The surface this binder covers is mostly helical, with leucines and a phenylalanine lying among charged side chains, and it extends onto a proline-rich loop. It belongs to an ATPase with chaperone activity from Burkholderiales, possibly just one domain of that protein. The binder is a nanobody, with three variable loops (CDR1, CDR2 and CDR3) on a supporting framework. All structures and binding effects described here are inferred by computation, not observed in experiments.

Target sequence: MADSQIDVPPSFVALYLPPGRLKPTLPREALIARHEFCEDLANLLVETARETIFRLGIAEIDVLERCERGLHLGDPPPVSREEGRWVVRRLAELMGWEDPGPLPVGGRTDEAAAGDLPRTPG

Starting nanobody: QVQLQESGGGLVQPGSSLRLSCAASGFNFDRQFMHWVRQAPGKGPEWVSSILAALGLTNYATSVKGRFSISRDNPSKTLYLQMNSLRPEDSAVYYCARGIAGDIEDLLSDPGYRGQGTQVTVSS

The predicted pose of the binder on its target:
């Protein structure tokens, strides 16, 4: 059981703990390593995000969406889709920006401008 | 002011190797995503490779994986693309770029965030 005190935030553990399961899909040491990697990635993106908003003059949510898509260039990408969303939510927190919210499940009527779901045209 | 200058292109035969260089200044080189993007005449831009040196991350387009290698030299603030086993379809202007790549056109949209490019032509 992994419900005792852990070093990894619950938001990150949840990426590897499907609903209805008691054990994450990764061992504890791997969870810690993935979390540290994603945390470091979010911190490194701070300067890039600040410069992107200055350079393009676009909304903060659009910068976050660009970051999220950029994390998935190449094959294989350095992070999963779930990890990439976690990274940009952490980046928003570090920047003091509005939380873009969790990954949508199959094209929801999500009020947030999530990077994975296209808005209605326009 | 950000400056990027590519060099090392040329006319070579298929199967040859080239190493492209990109001299960078005016920004924190190690903490930015750096990219190689190429564009052939009459075609849209194609992402080739990216590096984030602070985390040791590299990524490649499927079309070049195993043949191309991205790297950097911190003292000289220079980005490299080693291109081996070159093919005619690799012929393009190669640009280095920095920043977040939401899509390929974002990387090339601001000339201040990319270089002027270096021509690679692979032909017999």
């Amino acid at each position: 059981m992994a419900d005792s005190q852990i070093d990894v935030p619950p938001s990150f553990v949840a990426l590897y703990l499907p609903p209805g399961r008691l054990k994450p899909t990764l061992p504890r040491e791997a969870l810690i390593a993935r979390h540290e990697f994603c945390e470091d990635l979010a911190n490194l993106l701070v300067e890039t995000a600040r410069e992107t908003i200055f350079r393009l003059g676009i909304a903060e949510i659009d910068v976050l969406e660009r970051c999220e898509r950029g994390l998935h260039l190449g094959d294989p990408p350095p992070v999963s889709r779930e990890e990439g969303r976690w990274v940009v939510r952490r980046l928003a927190e570090l920047m003091g920006w509005e939380d873009p919210g969790p990954l949508p499940v199959g094209g929801r009527t999500d009020e947030a401008a999530a990077g994975d779901l296209p808005r209605t045209p326009g | 002011q950000v400056q990027l200058q590519e060099s090392g292109g040329g006319l070579v035969q298929p199967g040859s190797s080239l190493r492209l260089s990109c001299a960078a200044s005016g920004f924190n080189f190690d903490r930015q995503f750096m990219h190689w993007v190429r564009q052939a005449p009459g075609k849209g831009p194609e992402w080739v490779s990216s590096i984030l040196a602070a985390l040791g991350l590299t990524n490649y387009a499927t079309s070049v994986k195993g043949r191309f290698s991205i790297s950097r030299d911190n003292p000289s603030k220079t980005l490299y693309l080693q291109m081996n086993s070159l093919r005619p379809e690799d012929s393009a202007v190669y640009y280095c770029a920095r920043g977040i790549a939401g899509d390929i056109e974002d990387l090339l949209s601001d000339p201040g965030y990319r270089g002027q490019g270096t021509q690679v032509t692979v032909s017999s």

Each mutant carries one or more swaps in the nanobody. It is made from, and compared with, the best design so far, called the incumbent.

Does F29I/L57I/D106E sacrifice binding strength? No, predicted strength improves greatly, and this mutant becomes the incumbent. In CDR1, position 29 has no lasting contact with the target before or after. In CDR2, Ile57 rests against the target's Phe37 and Pro78, as leucine does. In CDR3, the longer Glu106 keeps the salt bridge to target Arg66 and also reaches Arg69. Elsewhere, binder Leu52 meets target Leu44, while binder Ala101 loses a backbone hydrogen bond to target Gly70. Since the swaps arrive together, none can take the credit alone.

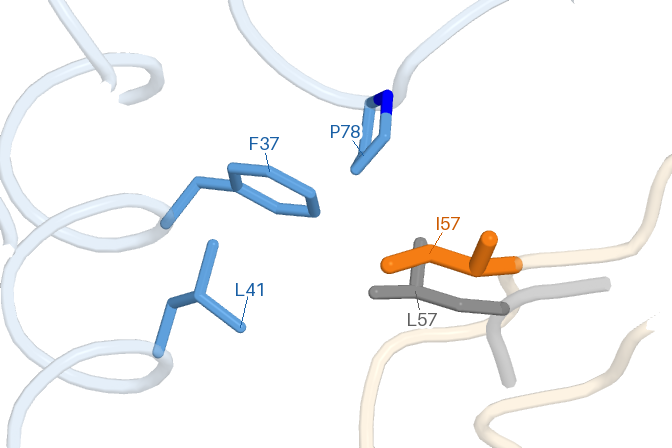
L57I is shown with the old side chain in gray, the new one in orange, and target Phe37, Leu41 and Pro78 in blue. Only one of the repeated predictions is pictured each time, with dashes for its possible hydrogen bonds; some don't hold up in repeat predictions, and the text doesn't count them.

Does I100W make the binder–target association less stable? Yes, the modelled association becomes far less stable. In the incumbent, Ile100 of CDR3 nestles among the target's Leu45, Thr48, Cys67, Gly70 and Leu71. With tryptophan there, the nanobody cannot be placed reliably on the target. The likely explanation is that the bulky indole does not fit a space suited to isoleucine, which stays.

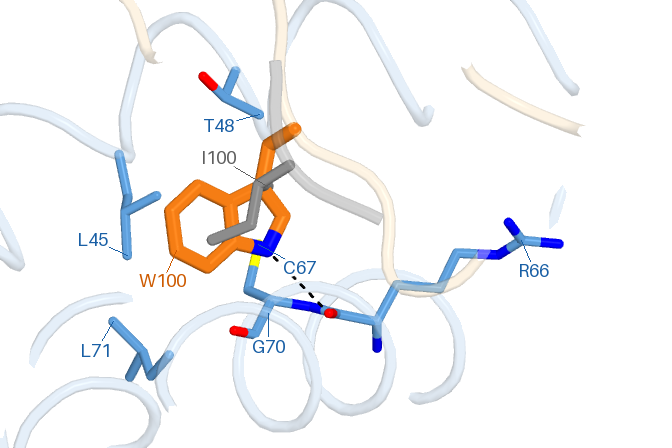
I100W is shown among target Leu45, Thr48, Cys67, Gly70 and Leu71.

Does L55W/R98M/G112Y help, hurt, or make no difference? It hurts predicted binding, and the swaps are dropped. In CDR2, Trp55 keeps leucine's contacts with target Phe37, Asp40 and Leu44 but misses Leu41. In CDR3, uncharged Met98 gives up arginine's salt bridge to target Glu51. Binder Tyr112 hydrogen-bonds to that glutamate and leans on target Arg55, which glycine only grazes. Other contacts rearrange, with binder Arg31 and Leu52 both leaving target Leu44. The losses apparently outweigh the gains, though no single swap can be blamed.

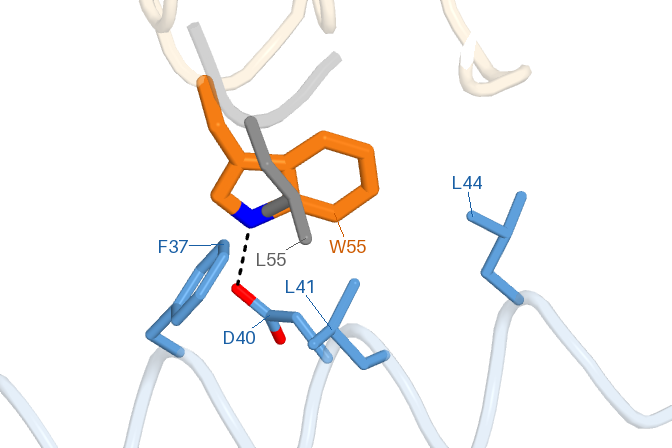
L55W appears beside target Phe37, Asp40, Leu41 and Leu44.

Is R31N/A54G/A101V a stronger binder than the incumbent, or a weaker one? A much weaker one, by prediction, so it is set aside. Arg31 in CDR1 and Ala54 in CDR2 both lie against target Leu44, whereas Asn31 only brushes it and Gly54 makes no stable contact. Position 101 in CDR3 remains marginal as valine, and binder Phe33 loses target Leu71. Uncovering the hydrophobic Leu44 is a plausible cost, but the swaps are not tested separately.

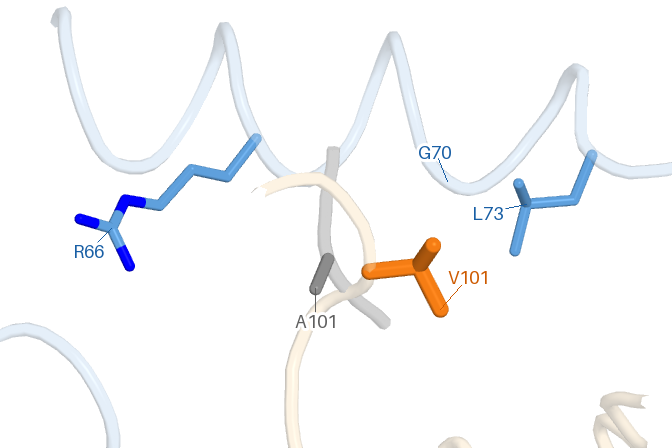
A101V is drawn with target Arg66, Gly70 and Leu73.

Would the E106D mutant bind the target less well than the incumbent? No, it is expected to bind better, and it takes over. Restoring aspartate in CDR3 keeps the salt bridge to target Arg66 and gives up the one to Arg69. The backbone of binder Gly102 now hydrogen-bonds to Arg69, and framework Lys65 bonds to the backbone of target Asp75. Binder Ile100 trades target Leu45 and Leu71 for Arg66. This reversal suggests that the earlier gain comes from F29I, L57I or both.

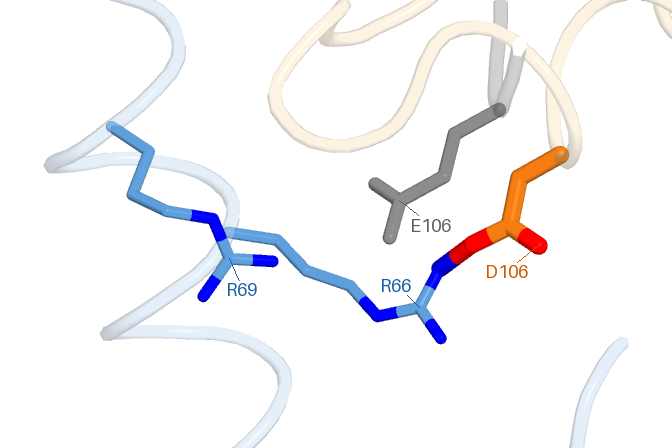
E106D is shown next to target Arg66 and Arg69.

Is the L52F mutant worse at binding than the incumbent? Yes, it is predicted to be far worse, so leucine stays. Leu52 in CDR2 sits against target Leu44, while phenylalanine merely skims Leu44, Leu45 and Thr48. The nanobody shifts on the target: its Phe33 leaves target Leu41 and Leu71 for Thr48 and Gly70, and framework Trp47 loses target Gly74. The ring seems too large to fit without displacing the surrounding interface.

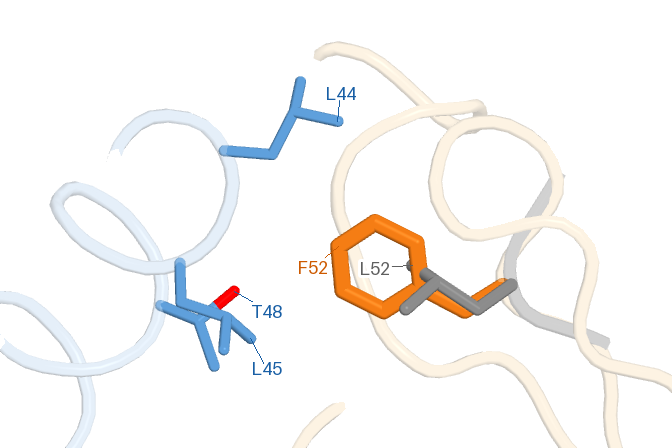
L52F is shown near target Leu44, Leu45 and Thr48, with the old binder laid onto the new pose.

Does D110Q sacrifice binding strength? No, computed strength is about the same, and the incumbent remains. Asp110 in CDR3 forms a salt bridge with target Arg55. Glutamine loses the charge pairing but still lies against the arginine, and binder Asp106 picks up target Leu56. The bridge may be worth little, as is common when water competes for the charges, or the new packing may offset its loss.

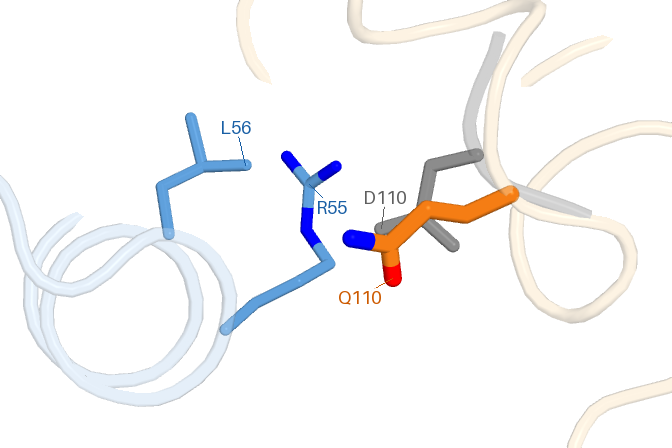
D110Q appears with target Arg55 and Leu56.

Does Q32S make the association less stable? Yes, predicted stability falls, and glutamine is kept. Gln32 in CDR1 hydrogen-bonds to the target's Glu47 and Thr48, whereas serine finds no consistent partner. Serine can form hydrogen bonds too, but it is probably too short to span this gap.

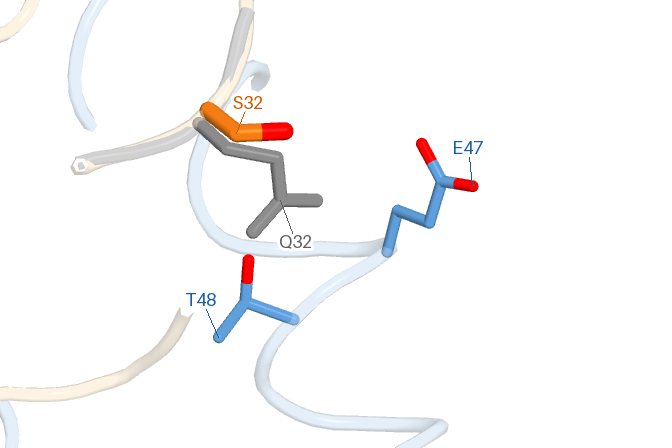
Q32S is drawn beside target Glu47 and Thr48.

Is I57Y helpful, harmful or neutral? Harmful to modelled binding, so it is not carried forward. Ile57 in CDR2 touches both Phe37 and Pro78 of the target, but tyrosine holds only Pro78. The grip on the target's loop also loosens, as binder Asn59 leaves Gly74 and binder Lys65 loses its bond to the Asp75 backbone. Although binder Ile100 regains target Leu45 and Leu71, a compact side chain appears to fit better between helix and loop.

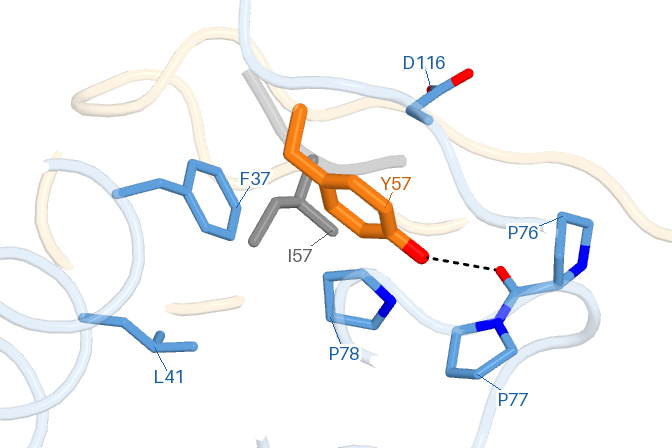
I57Y is shown with target Phe37, Leu41, Pro76, Pro77 and Pro78.

Which better describes L52I/L55V/G102D, stronger than the incumbent or weaker? Far weaker in the prediction, and it is discarded. In the incumbent's CDR2, Leu52 and Leu55 share target Leu44, and Leu55 also covers Phe37, Asp40 and Leu41. In CDR3, the Gly102 backbone bonds to target Arg69. The mutant has no trustworthy placement, so its contacts cannot be read. Branching closer to the backbone could spoil the CDR2 fit, or losing glycine's flexibility could strain CDR3.

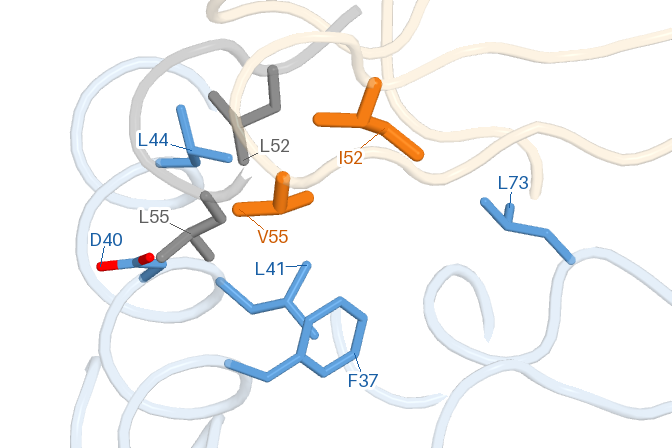
L55V and L52I appear with target Phe37, Asp40, Leu41, Leu44 and Leu73.

Would the L55I mutant bind less well than the incumbent? Yes, less well by prediction, and Leu55 stays in CDR2. Isoleucine still meets target Phe37, Leu41 and Leu44 but no longer reaches Asp40, and binder Ile100 slips away from target Arg66. Leucine and isoleucine are isomers of similar hydrophobicity, so the difference probably lies in shape.

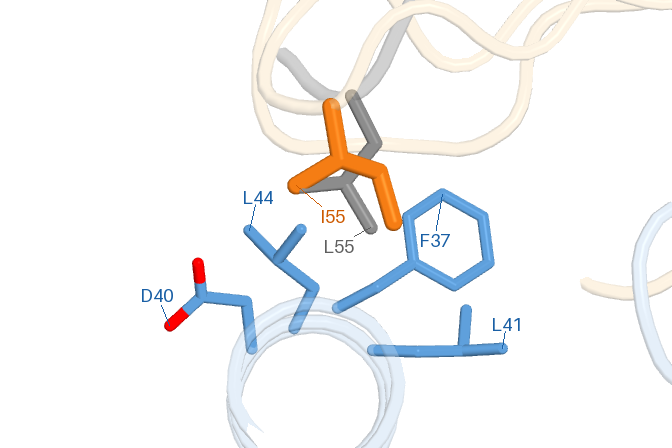
L55I is drawn against target Phe37, Asp40, Leu41 and Leu44.

Is R31D/I57L/G112D worse at binding than the incumbent? Yes, it is computed to be much worse and is rejected. Asp31 in CDR1 still touches target Leu44, and Leu57 in CDR2 still touches target Phe37 and Pro78. In CDR3, position 112 loses its faint contact with target Arg55, and Ile100 leaves target Arg66. These small changes do not explain so large a drop. Added negative charge facing a helix that bears Asp40, Glu47 and Glu51 may contribute.

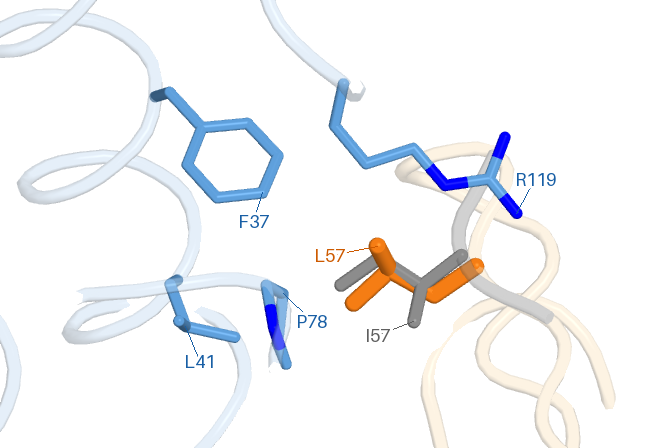
I57L is shown near target Phe37, Leu41, Pro78 and Arg119.

Does D103L sacrifice binding strength? No, predicted strength improves, making this mutant the incumbent. Asp103 in CDR3 only grazes target Arg69, whereas leucine settles against target Ile58 and Arg66. Arginine has a hydrocarbon stem beneath its charged tip, so together these residues plausibly offer a nonpolar ledge. The gain comes even though binder Gln32 loses its hydrogen bond to target Thr48 and binder Arg98 now lies near the similarly charged target Arg55.

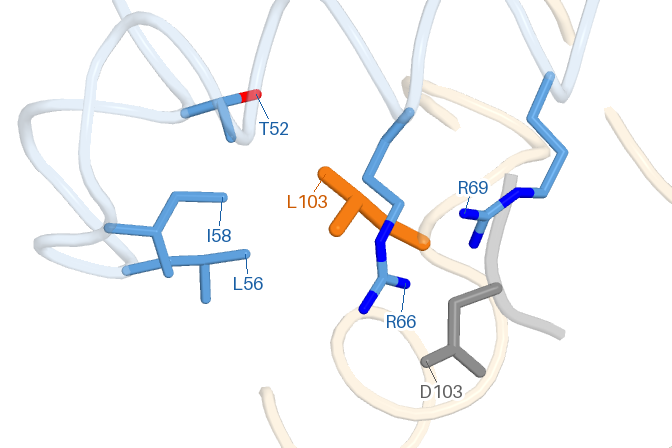
D103L appears among target Thr52, Leu56, Ile58, Arg66 and Arg69.

Does L103N make the association less stable? Yes, the modelled complex is less stable, so leucine remains. Asparagine is similar in size but polar, and it holds neither Ile58 nor Arg66 of the target. Binder Tyr113 also loses target Leu56, and the return of the bond from binder Gln32 to target Thr48 does not compensate. With both aspartate and asparagine trailing leucine, hydrophobic character seems to be what counts here.

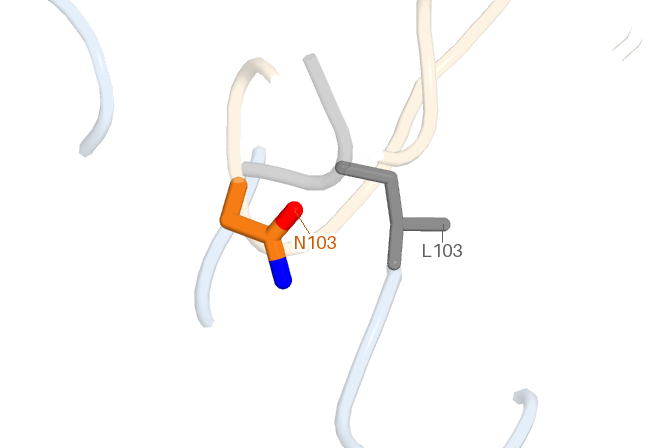
L103N is shown with the old binder laid onto the new pose and no target residue close enough to draw.

Does R98Y/I100N/G102T help, hurt, or leave binding alone? It hurts predicted binding severely, and the incumbent stands. These CDR3 swaps remove the arginine that pairs with target Glu51, the isoleucine lodged among target Thr48, Thr52, Arg66 and Cys67, and a glycine that skims target Arg66 and Gly70. No dependable bound structure emerges. Losing a salt bridge while making a packed position polar is a reasonable explanation, but each swap's share is unknown.

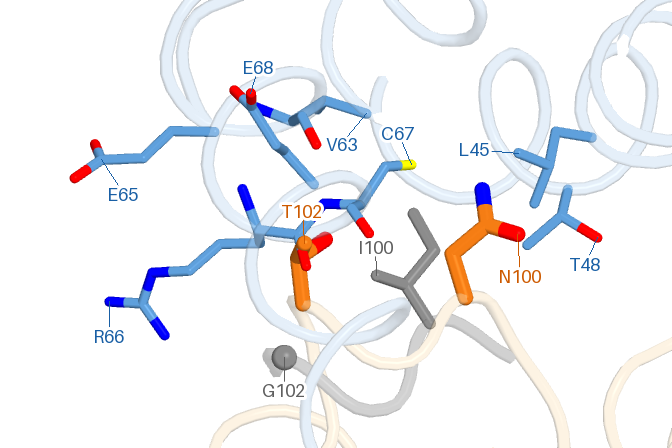
I100N and G102T are laid onto the earlier design's pose, near target Leu45, Thr48, Val63, Arg66 and Cys67.

Is Y113D a stronger binder than the incumbent, or a weaker one? A weaker one, as modelled, so it is not kept. Tyr113 in CDR3 lies across target Arg55 and Leu56. Aspartate makes a salt bridge with Arg55 but abandons Leu56, and binder Leu103 comes away from target Ile58 and Arg66. The new charge pair apparently cannot repay the lost packing.

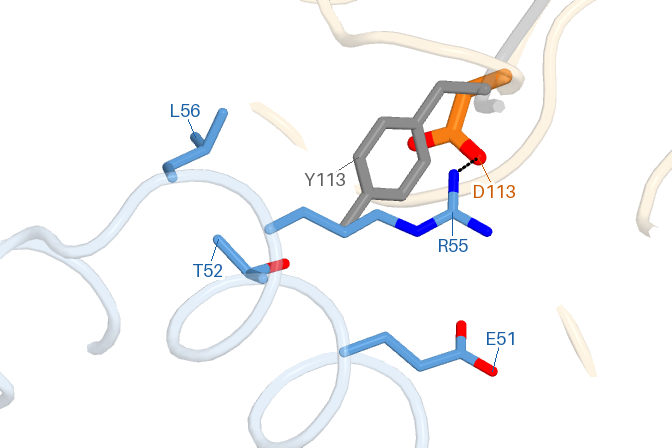
Y113D is drawn with target Glu51, Thr52, Arg55 and Leu56.

Would the Y113E mutant bind less well than the incumbent? Yes, it is expected to bind less well, and tyrosine stays. Glutamate rests against target Arg55, misses Leu56 and brings its negative charge close to target Glu51. Binder Leu103 again loses target Ile58. Both acidic replacements suggest that the tyrosine ring supplies useful packing of its own and helps to position Leu103.

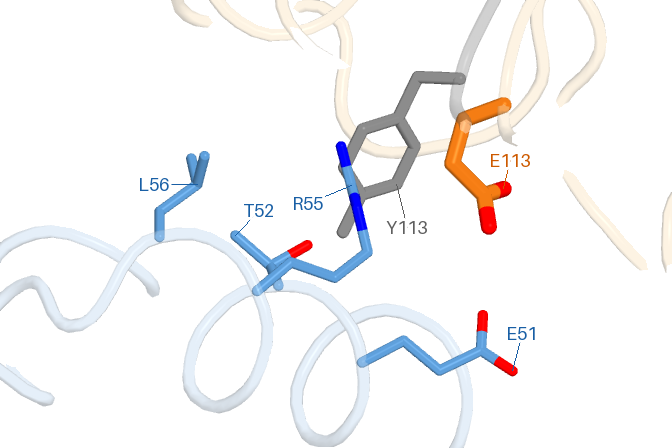
Y113E appears beside target Glu51, Thr52, Arg55 and Leu56.

Is the A101L mutant worse at binding than the incumbent? No, predicted binding is roughly equivalent, and the incumbent is retained. Ala101 in CDR3 lightly brushes target Gly70 and Leu73, while leucine makes fuller contact with Leu73. There seems to be room for a larger side chain, but the added hydrophobic contact brings no clear benefit.

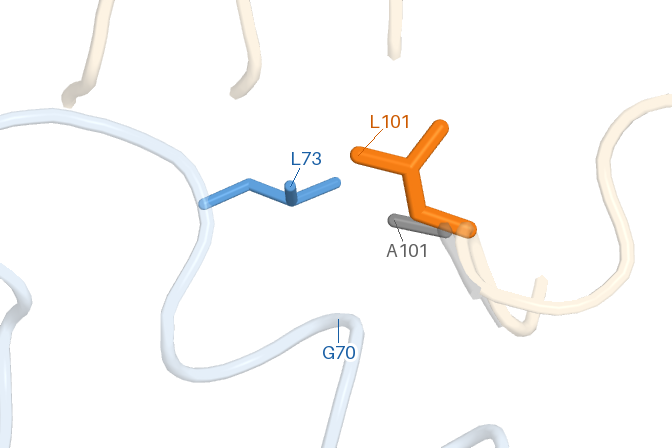
A101L is shown next to target Gly70 and Leu73.

The best design overall carries F29I/L57I/D103L. It is predicted to bind far better than the starting nanobody, and its interface is modelled with confidence.

Final nanobody: QVQLQESGGGLVQPGSSLRLSCAASGFNIDRQFMHWVRQAPGKGPEWVSSILAALGITNYATSVKGRFSISRDNPSKTLYLQMNSLRPEDSAVYYCARGIAGLIEDLLSDPGYRGQGTQVTVSS

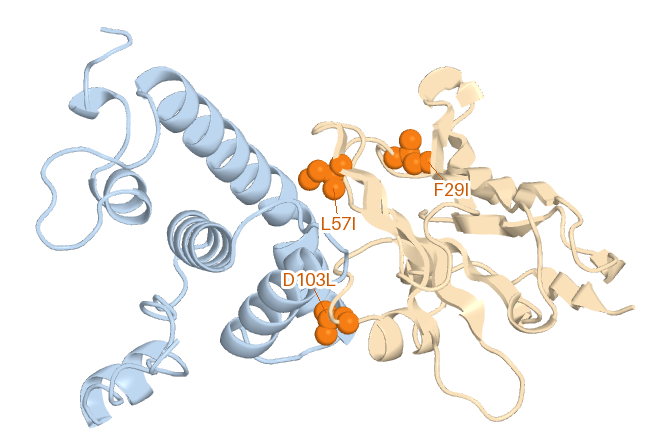
The whole final complex is shown with the target in pale blue, the binder in pale orange, and side chains that differ from the start as orange spheres.

What, then, does this target want from a binder? The predictions favor closely fitted aliphatic side chains. In CDR2, that means Leu52 on target Leu44, Leu55 across target Phe37, Asp40, Leu41 and Leu44, and Ile57 between target Phe37 and Pro78. In CDR3, it means Ile100 against target Thr48 and Cys67, and Leu103 against target Ile58 and Arg66. The binder's Phe33, Trp47, Asn59 and Lys65 also meet the target, though no mutant tests them, and the contribution of its Ile29 is unresolved.

Around this core, the predictions favor a ring at binder position 113 over an acid, and the reach of glutamine at 32 over serine. They also lean toward keeping binder Arg31 on target Leu44 and binder Arg98 paired with target Glu51, although that evidence comes only from combined swaps. Binder positions 101 and 110 tolerate leucine and glutamine, respectively. The changes to avoid are aromatic bulk at 52, 57 or 100, altered branching at 55, small polar residues at 103, and any new salt bridge bought at the cost of good packing.